Side-chain chemistry at an antibody interface with an LprI domain protein

An arginine on one of the target's helices stood out in the starting model, where it met both a tyrosine and an aspartate from the antibody's CDR-H3 loop. The target was a lysozyme inhibitor LprI N-terminal domain-containing protein from Roseobacteraceae, possibly a single domain of it, and the binder was an antibody Fv. All structures and outcomes described here were computed, and none was tested experimentally.

Target sequence: MKTLICAVTFAALCSPLWGQVQGAEACLAKAMQNGTDPTLCLDAPDAACMDNAQETPVVSTSCFAENRAQWGAAIGKRMDMLPDTTDTTVARIEARYDVIGAMVQCDRIEALAKAASDLSGPQIALQKERCLARANALTYVRLFARTHPAVEDSQ

Starting design: VH: EVQLVQSGAEVKKPGSSVKVSCKASGGSKFYYSQSWVRQAPGQGLEWMGVISQFLLYIDYAQKFQGRVTITADESTSTAYMELSSLRSEDTAVYYCARGPYYDDDSALLYWGQGTLVTVSS VL: NFMLTQPHSVSESPGKTVTISCTRSSGSIVAQFVQWYQQRPGSAPTTVIYRTFKRASGVPDRFSGSIDSSSNSASLTISGLKTEDEADYYCQSSGNSAYRVVFGGGTKLTVL

This is the structural model for those sequences.
Amino acid sequence: MKTLICAVTFAALCSPLWGQVQGAEACLAKAMQNGTDPTLCLDAPDAACMDNAQETPVVSTSCFAENRAQWGAAIGKRMDMLPDTTDTTVARIEARYDVIGAMVQCDRIEALAKAASDLSGPQIALQKERCLARANALTYVRLFARTHPAVEDSQ
Amino acid sequence: EVQLVQSGAEVKKPGSSVKVSCKASGGSKFYYSQSWVRQAPGQGLEWMGVISQFLLYIDYAQKFQGRVTITADESTSTAYMELSSLRSEDTAVYYCARGPYYDDDSALLYWGQGTLVTVSS
Amino acid sequence: NFMLTQPHSVSESPGKTVTISCTRSSGSIVAQFVQWYQQRPGSAPTTVIYRTFKRASGVPDRFSGSIDSSSNSASLTISGLKTEDEADYYCQSSGNSAYRVVFGGGTKLTVL
């Protein structure tokens, strides 16, 4: 869990200083350097949105929509910054189809929940938005790993 | 922050075509969606269609299917909307609008200044 | 296929609060986000509220969005009404399985 740093002494809630994706590049770079699972960098933003999922699913849905949007922006920014090489062209193509494929699977999960579950409409919407937020997060992880120079690539 | 700048006003004859451009500055070159919306004098907003460069997806409102073509040029960050077989009821201000993210986000956060197209004989 | 219904006009005095409704005809109002746009005469629309509750950059906090599941509607609320708030307001949402955009018919706000 990211450490909360309160430089200003507010009596109210102290939120994490990094947004859902803001520290992701540092987390991912460290995971790649250490050979640990980079998808663990996604857990804190995902978990934070589930605090109210049972009682107020519309709040959790809005939280996941924000996560999805921030991961989407991170994907876009990274794609824009990369030089035009064969490797980066391949990485951009992979990211495009990762998103397209994940959207199809999130639609499938939604359809199955409507047909075969006891979930309410708001809970199905929450489940779908979480699916889409995770899809963008995983797409970003793969894009980062594929385009980030390894520390030891010259060995 | 995204800025959208559209081509200037046009006067067209019935039966002709118009092509409106929309140049983006700021925002993503690869990961965006962009809608076209028109507004006839004294009327509300009418969605015409969308292009997503990232998802390779184009969709048109049924009313315009067959008459509208939406394209984009990544190298110039410019999108285009062409409307053919113009009639007087196509007289409107045409807007481009873009969300902050790719086309799964239907929010139109950024709007161009509008292009008046007048169709008259 | 759905419609978004708004009142044709609303009016209120400076300093007061106004609420503009947006009722969805089919499908749940909470299943898709609702946006609100402001359009002053002769100008392009600008975004006030997106993703149902979130103010766009530069929008004063006296603008807020809300949802009412029981009436299947969204609302834009403007408190501390100012004369510069006089404009047309459009709600907007989308369909469940398509990237299609649907606008409400628009509401003319008059500040008396």

Numbering runs sequentially along each chain. Antibody residues are marked heavy or light, and unmarked residues, such as that arginine, R68, belong to the target. Each variant was made from, and compared with, the best design so far, called the incumbent.

The first variant swapped Y to K at heavy position 57, a CDR-H2 site without steady target contact. Its ranking was essentially unchanged. Lysine found no partner either, which probably explains the indifference.

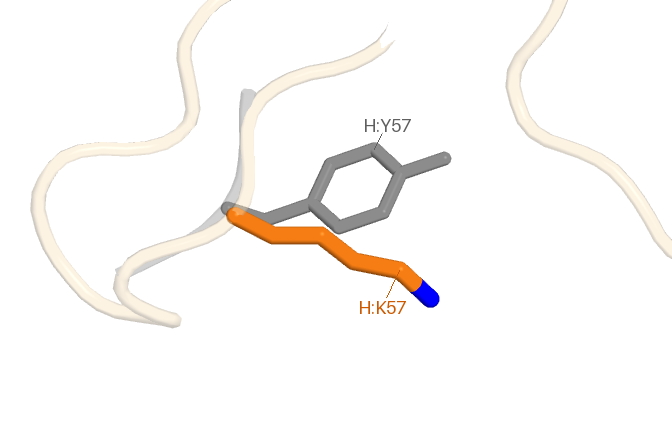
Y to K at heavy position 57, with no target residue near enough to draw; close-ups show old side chains in gray, new ones in orange and target residues in blue. Dashes in these pictures mark polar contacts in a single prediction; only those that persist from model to model count as bonds in the text.

Three heavy swaps came next: K to H at position 29, F to M at position 54 and Y to L at position 101. The lysine had formed a backbone hydrogen bond with D80, the phenylalanine had lain against M79, R96 and V99, and the tyrosine had touched A73. This variant ranked far worse and could not be placed reliably. Losing two aromatic rings may have weakened the packing, although no single swap could be blamed.

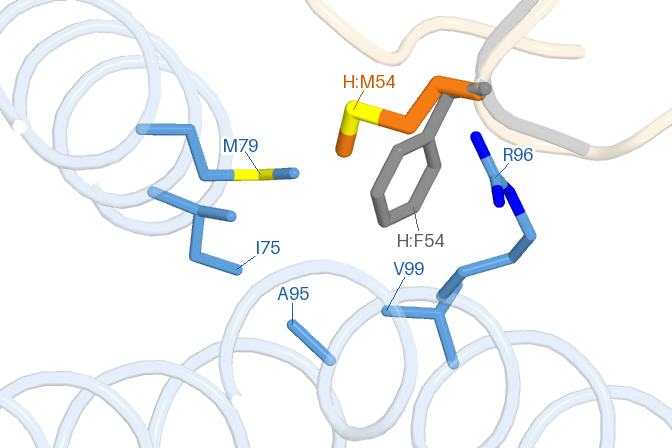
F to M at heavy position 54, overlaid on the earlier pose near M79, R96 and V99.

Another variant combined K to Y at heavy position 29, Y to F at heavy position 31 and V to M at light position 30. The original residues had, respectively, bonded to D80, covered G72, I75 and G76, and grazed P122. The combination ranked level with the incumbent. In a shifted pose, heavy Y29 met M79 and R92, heavy F31 kept G76, and light M30 reached V58 and P122. Heavy F30 lost D80 and R92, so gains and losses may have cancelled.

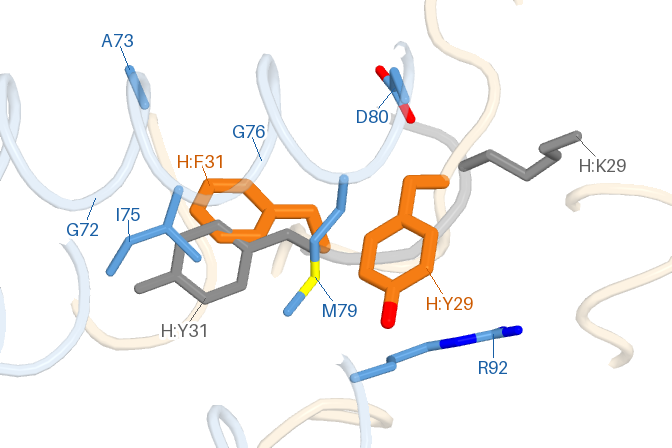
Y to F at heavy position 31 and K to Y at heavy position 29, near G76, M79, D80 and R92.

Swapping K to E at heavy position 29 altered only the CDR-H1 residue with the backbone bond to D80. The predicted loss was large, and no dependable pose emerged. Since tyrosine had been tolerated here alongside other swaps, repulsion from D80 seemed likelier than a strict need for lysine.

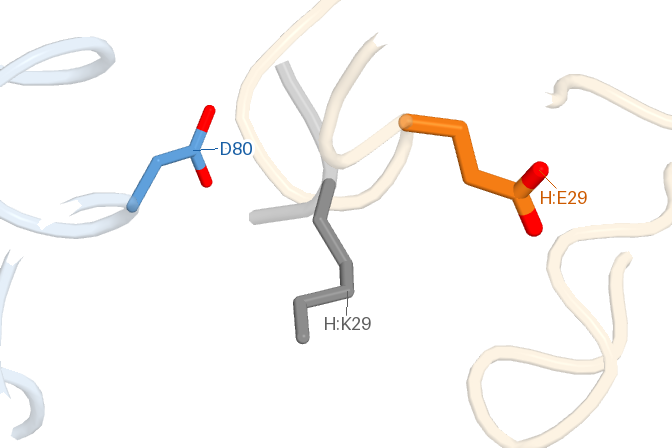
K to E at heavy position 29, beside D80.

The neighbouring swap, F to S at heavy position 30, removed a ring that rested on M79, D80 and R92. It was expected neither to help nor to hurt and was not kept. Serine made no lasting contact, while heavy L56 picked up Y97. The ring was apparently dispensable.

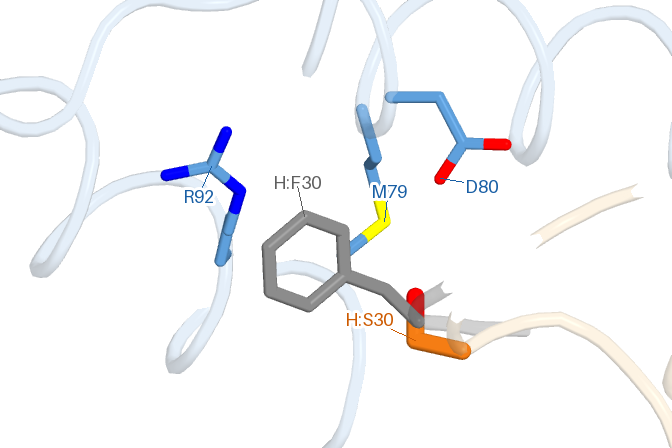
F to S at heavy position 30, with M79, D80 and R92.

In CDR-H2, L to I at heavy position 55 reshaped a side chain lying against V99 and M103. The ranking held steady. Isoleucine touched I100 and M103 instead, plausibly an even trade within one hydrophobic patch.

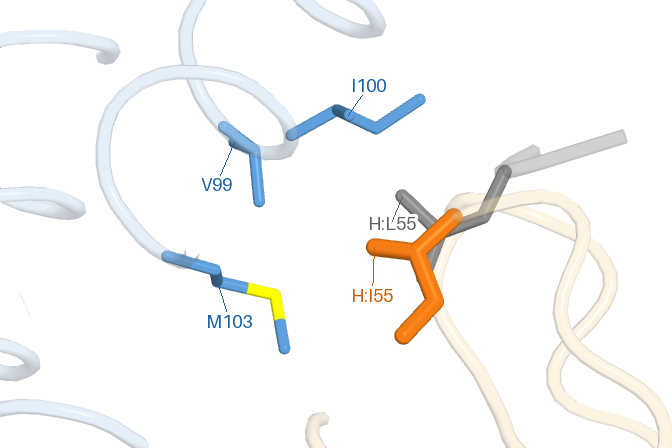
L to I at heavy position 55, with V99, I100 and M103.

The next variant joined Y to R at heavy position 31, L to F at heavy position 56 and R to D at light position 51. The tyrosine had covered G72, I75 and G76, the leucine had leaned on R96, and the arginine had formed a salt bridge with E66. The modelled interface deteriorated sharply, leaving no trustworthy pose. Placing an acid opposite E66, or a charge on a nonpolar patch, could have been responsible, but the effects were not separated.

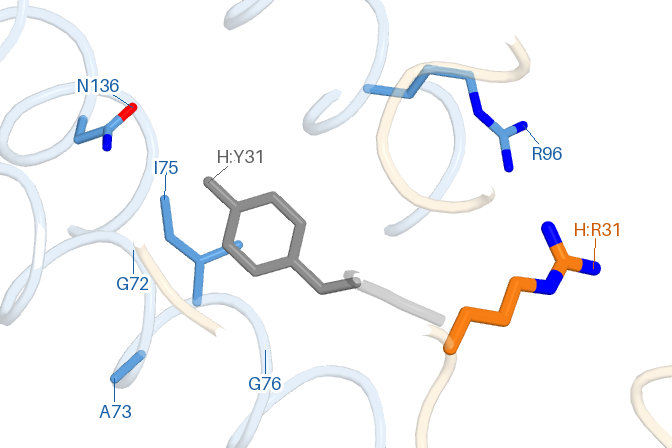
Y to R at heavy position 31, overlaid on the earlier pose near G72, I75 and G76.

In CDR-L3, A to R at light position 98 replaced a small residue with no regular partner. The variant ranked better and displaced the starting design as incumbent. Arginine lay along M103 and formed a salt bridge with D107. These contacts, made possible by its length, apparently outweighed its proximity to the positively charged R68 and K128.

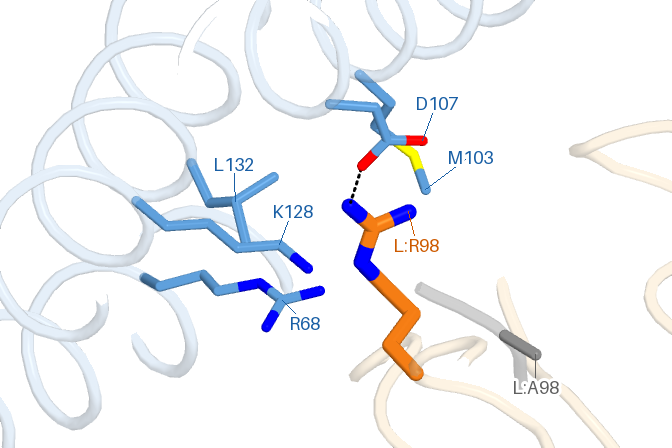
A to R at light position 98, with the old binder overlaid on the new pose near R68, M103, D107 and K128.

With light R98 in place, D to E at heavy position 103 lengthened a CDR-H3 acid that had no stable contact. No appreciable change was predicted. Glutamate also stayed unengaged, so the extra reach seemed to offer nothing.

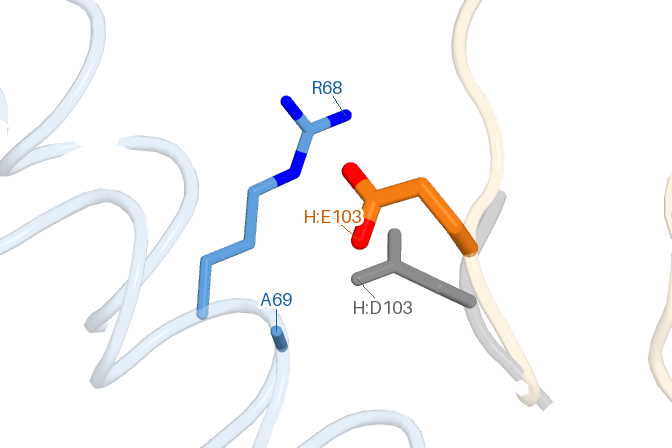
D to E at heavy position 103, near R68 and A69.

The adjacent swap was Y to R at heavy position 102. This tyrosine had initially hydrogen-bonded to R68 and N136 but held no steady contact in the incumbent. The swap was expected to hurt. Arginine settled against R68 and A69, and the pairing of like charges was the probable cost.

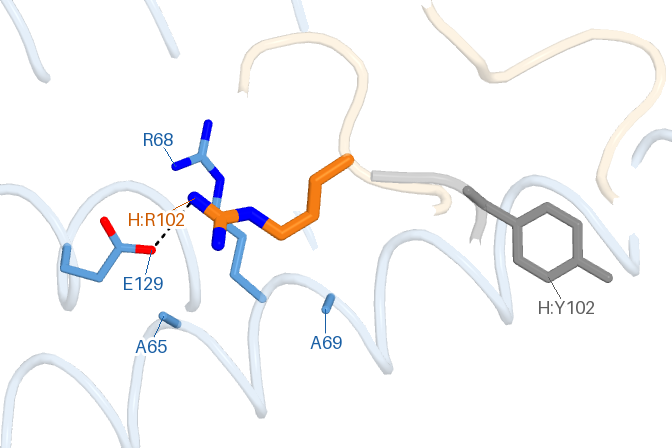
Y to R at heavy position 102, with the old binder overlaid on the new pose near R68 and A69.

Swapping L to Y at heavy position 55 again replaced the leucine on V99 and M103. The result was a predicted loss. Tyrosine kept both partners and added I100, but light Y99 lost M103 and heavy Y31 lost M79. Given that isoleucine had been tolerated, the larger ring may have unsettled the surrounding fit.

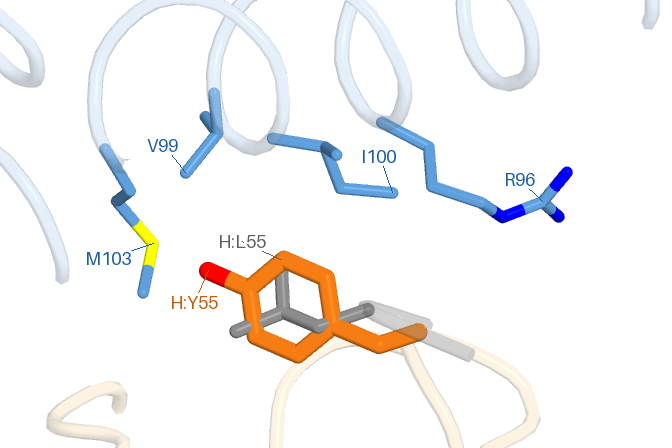
L to Y at heavy position 55, with R96, V99, I100 and M103.

F to S at heavy position 30 was then applied to the incumbent carrying light R98, where the ring still touched M79, D80 and R92. The modelled interface improved, and the swap was kept. Serine again made no steady contact, but heavy Y31 exchanged G72 and I75 for packing against D80 and a hydrogen bond to R92. Heavy Y101 gained a hydrogen bond to R68, while heavy K29 lost its bond to D80. Removing the ring probably made room for its neighbour, although the contacts did not explain why this helped only in the new background.

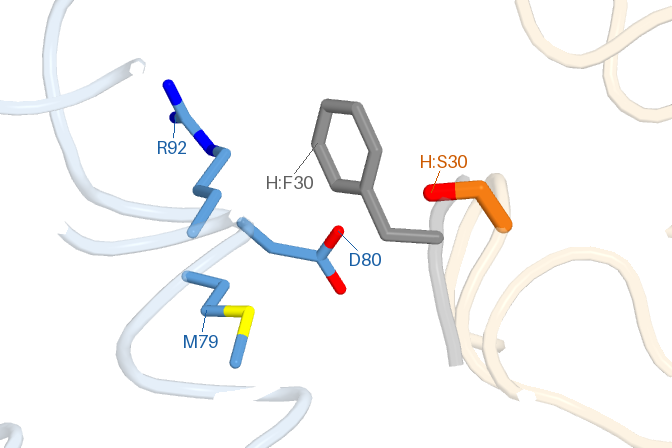
F to S at heavy position 30, beside M79, D80 and R92.

D to E at heavy position 103 also recurred, in an incumbent whose aspartate now formed a salt bridge with R68. This variant ranked worse. Glutamate failed to keep the bridge, and although heavy D104 took it over, the hydrogen bonds from heavy Y31 to R92 and heavy Y101 to R68 disappeared. Side-chain length seemed to matter once this acid was engaged.

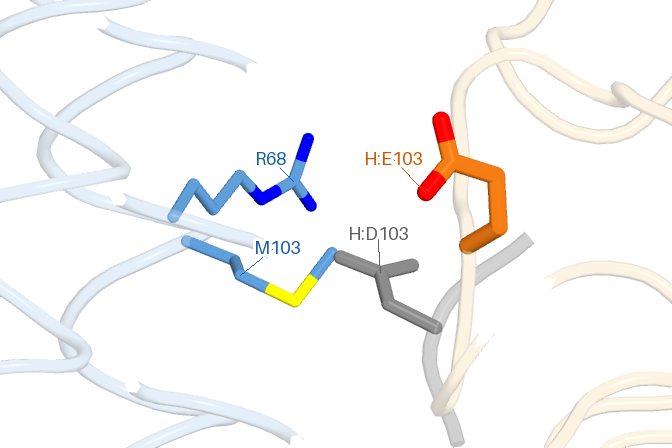
D to E at heavy position 103, near R68 and M103.

A further variant combined Q to P at heavy position 53, Y to W at heavy position 101 and Q to R at light position 32. Heavy Q53 had only brushed R96, heavy Y101 had bonded to R68 while resting on A69 and G72, and light Q32 had lacked a steady partner. Together they gave a predicted gain and were carried forward. As the pose shifted, tryptophan spanned G72, I75 and V99 and hydrogen-bonded to the G72 backbone, while heavy Y102 gained a backbone hydrogen bond with R68. Proline made no lasting contact, and light R32 sat near the like-charged K128. The broad indole ring offered a plausible explanation, but no swap was tested alone.

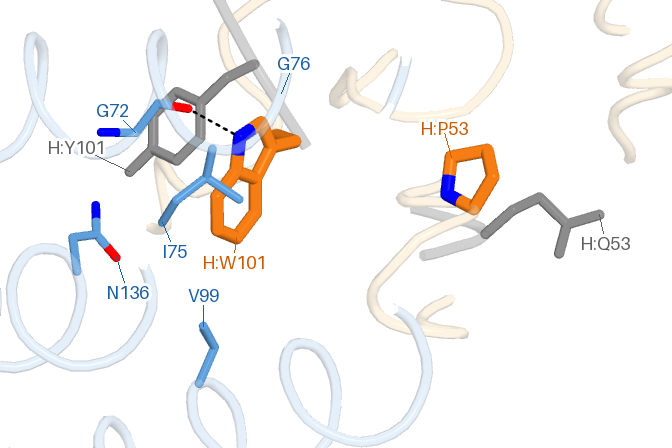
Y to W at heavy position 101 and Q to P at heavy position 53, with the old binder overlaid on the new pose near G72, I75 and V99.

In CDR-L1, A to G at light position 31 trimmed a residue that skimmed E110. The ranking stayed about the same, and the incumbent stood. Glycine had no steady contact, suggesting that the methyl group had contributed little.

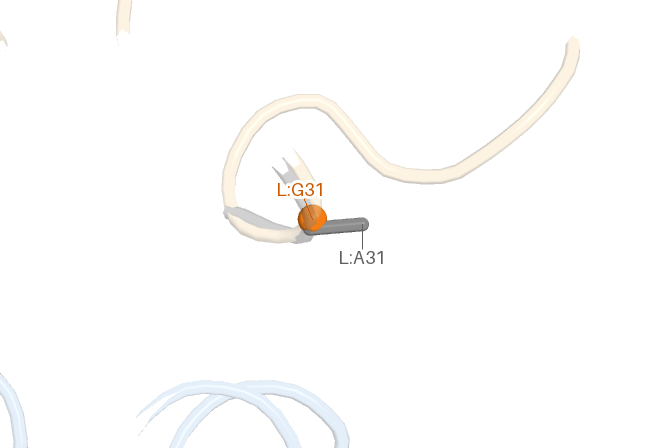
A to G at light position 31, with no target residue close enough to show.

The best design overall carried heavy S30, P53 and W101 with light R32 and R98. It ranked far better than the start, and its interface was predicted with confidence.

Final design: VH: EVQLVQSGAEVKKPGSSVKVSCKASGGSKSYYSQSWVRQAPGQGLEWMGVISPFLLYIDYAQKFQGRVTITADESTSTAYMELSSLRSEDTAVYYCARGPWYDDDSALLYWGQGTLVTVSS VL: NFMLTQPHSVSESPGKTVTISCTRSSGSIVARFVQWYQQRPGSAPTTVIYRTFKRASGVPDRFSGSIDSSSNSASLTISGLKTEDEADYYCQSSGNSRYRVVFGGGTKLTVL

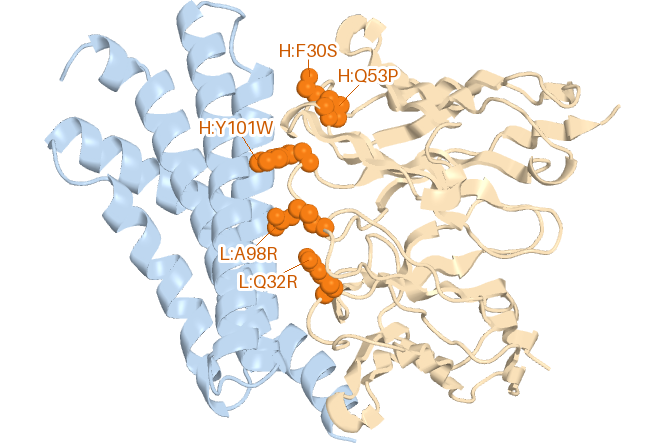
The final complex, with the target in pale blue, the binder in pale orange and side chains that differ from the start as orange spheres.

Taken together, the predictions favored aromatic residues along the target's helices: heavy Y31 at G76, M79 and R92, heavy F54 at M79, A95 and R96, and heavy W101, introduced with two other swaps, at G72, I75 and V99. An aliphatic residue suited heavy position 55, and a small serine suited heavy position 30 once light R98 was present. Complementary charges completed the modelled interface, with light R98 facing D107, light R51 and K54 facing E66, and a CDR-H3 aspartate facing R68. The predictions argued against an acid near D80, arginine at heavy position 102 beside R68, tyrosine at heavy position 55 and lengthening an aspartate already in a salt bridge. Less certainly, they also discouraged reversing the charge opposite E66 or removing the rings at heavy positions 54 and 101.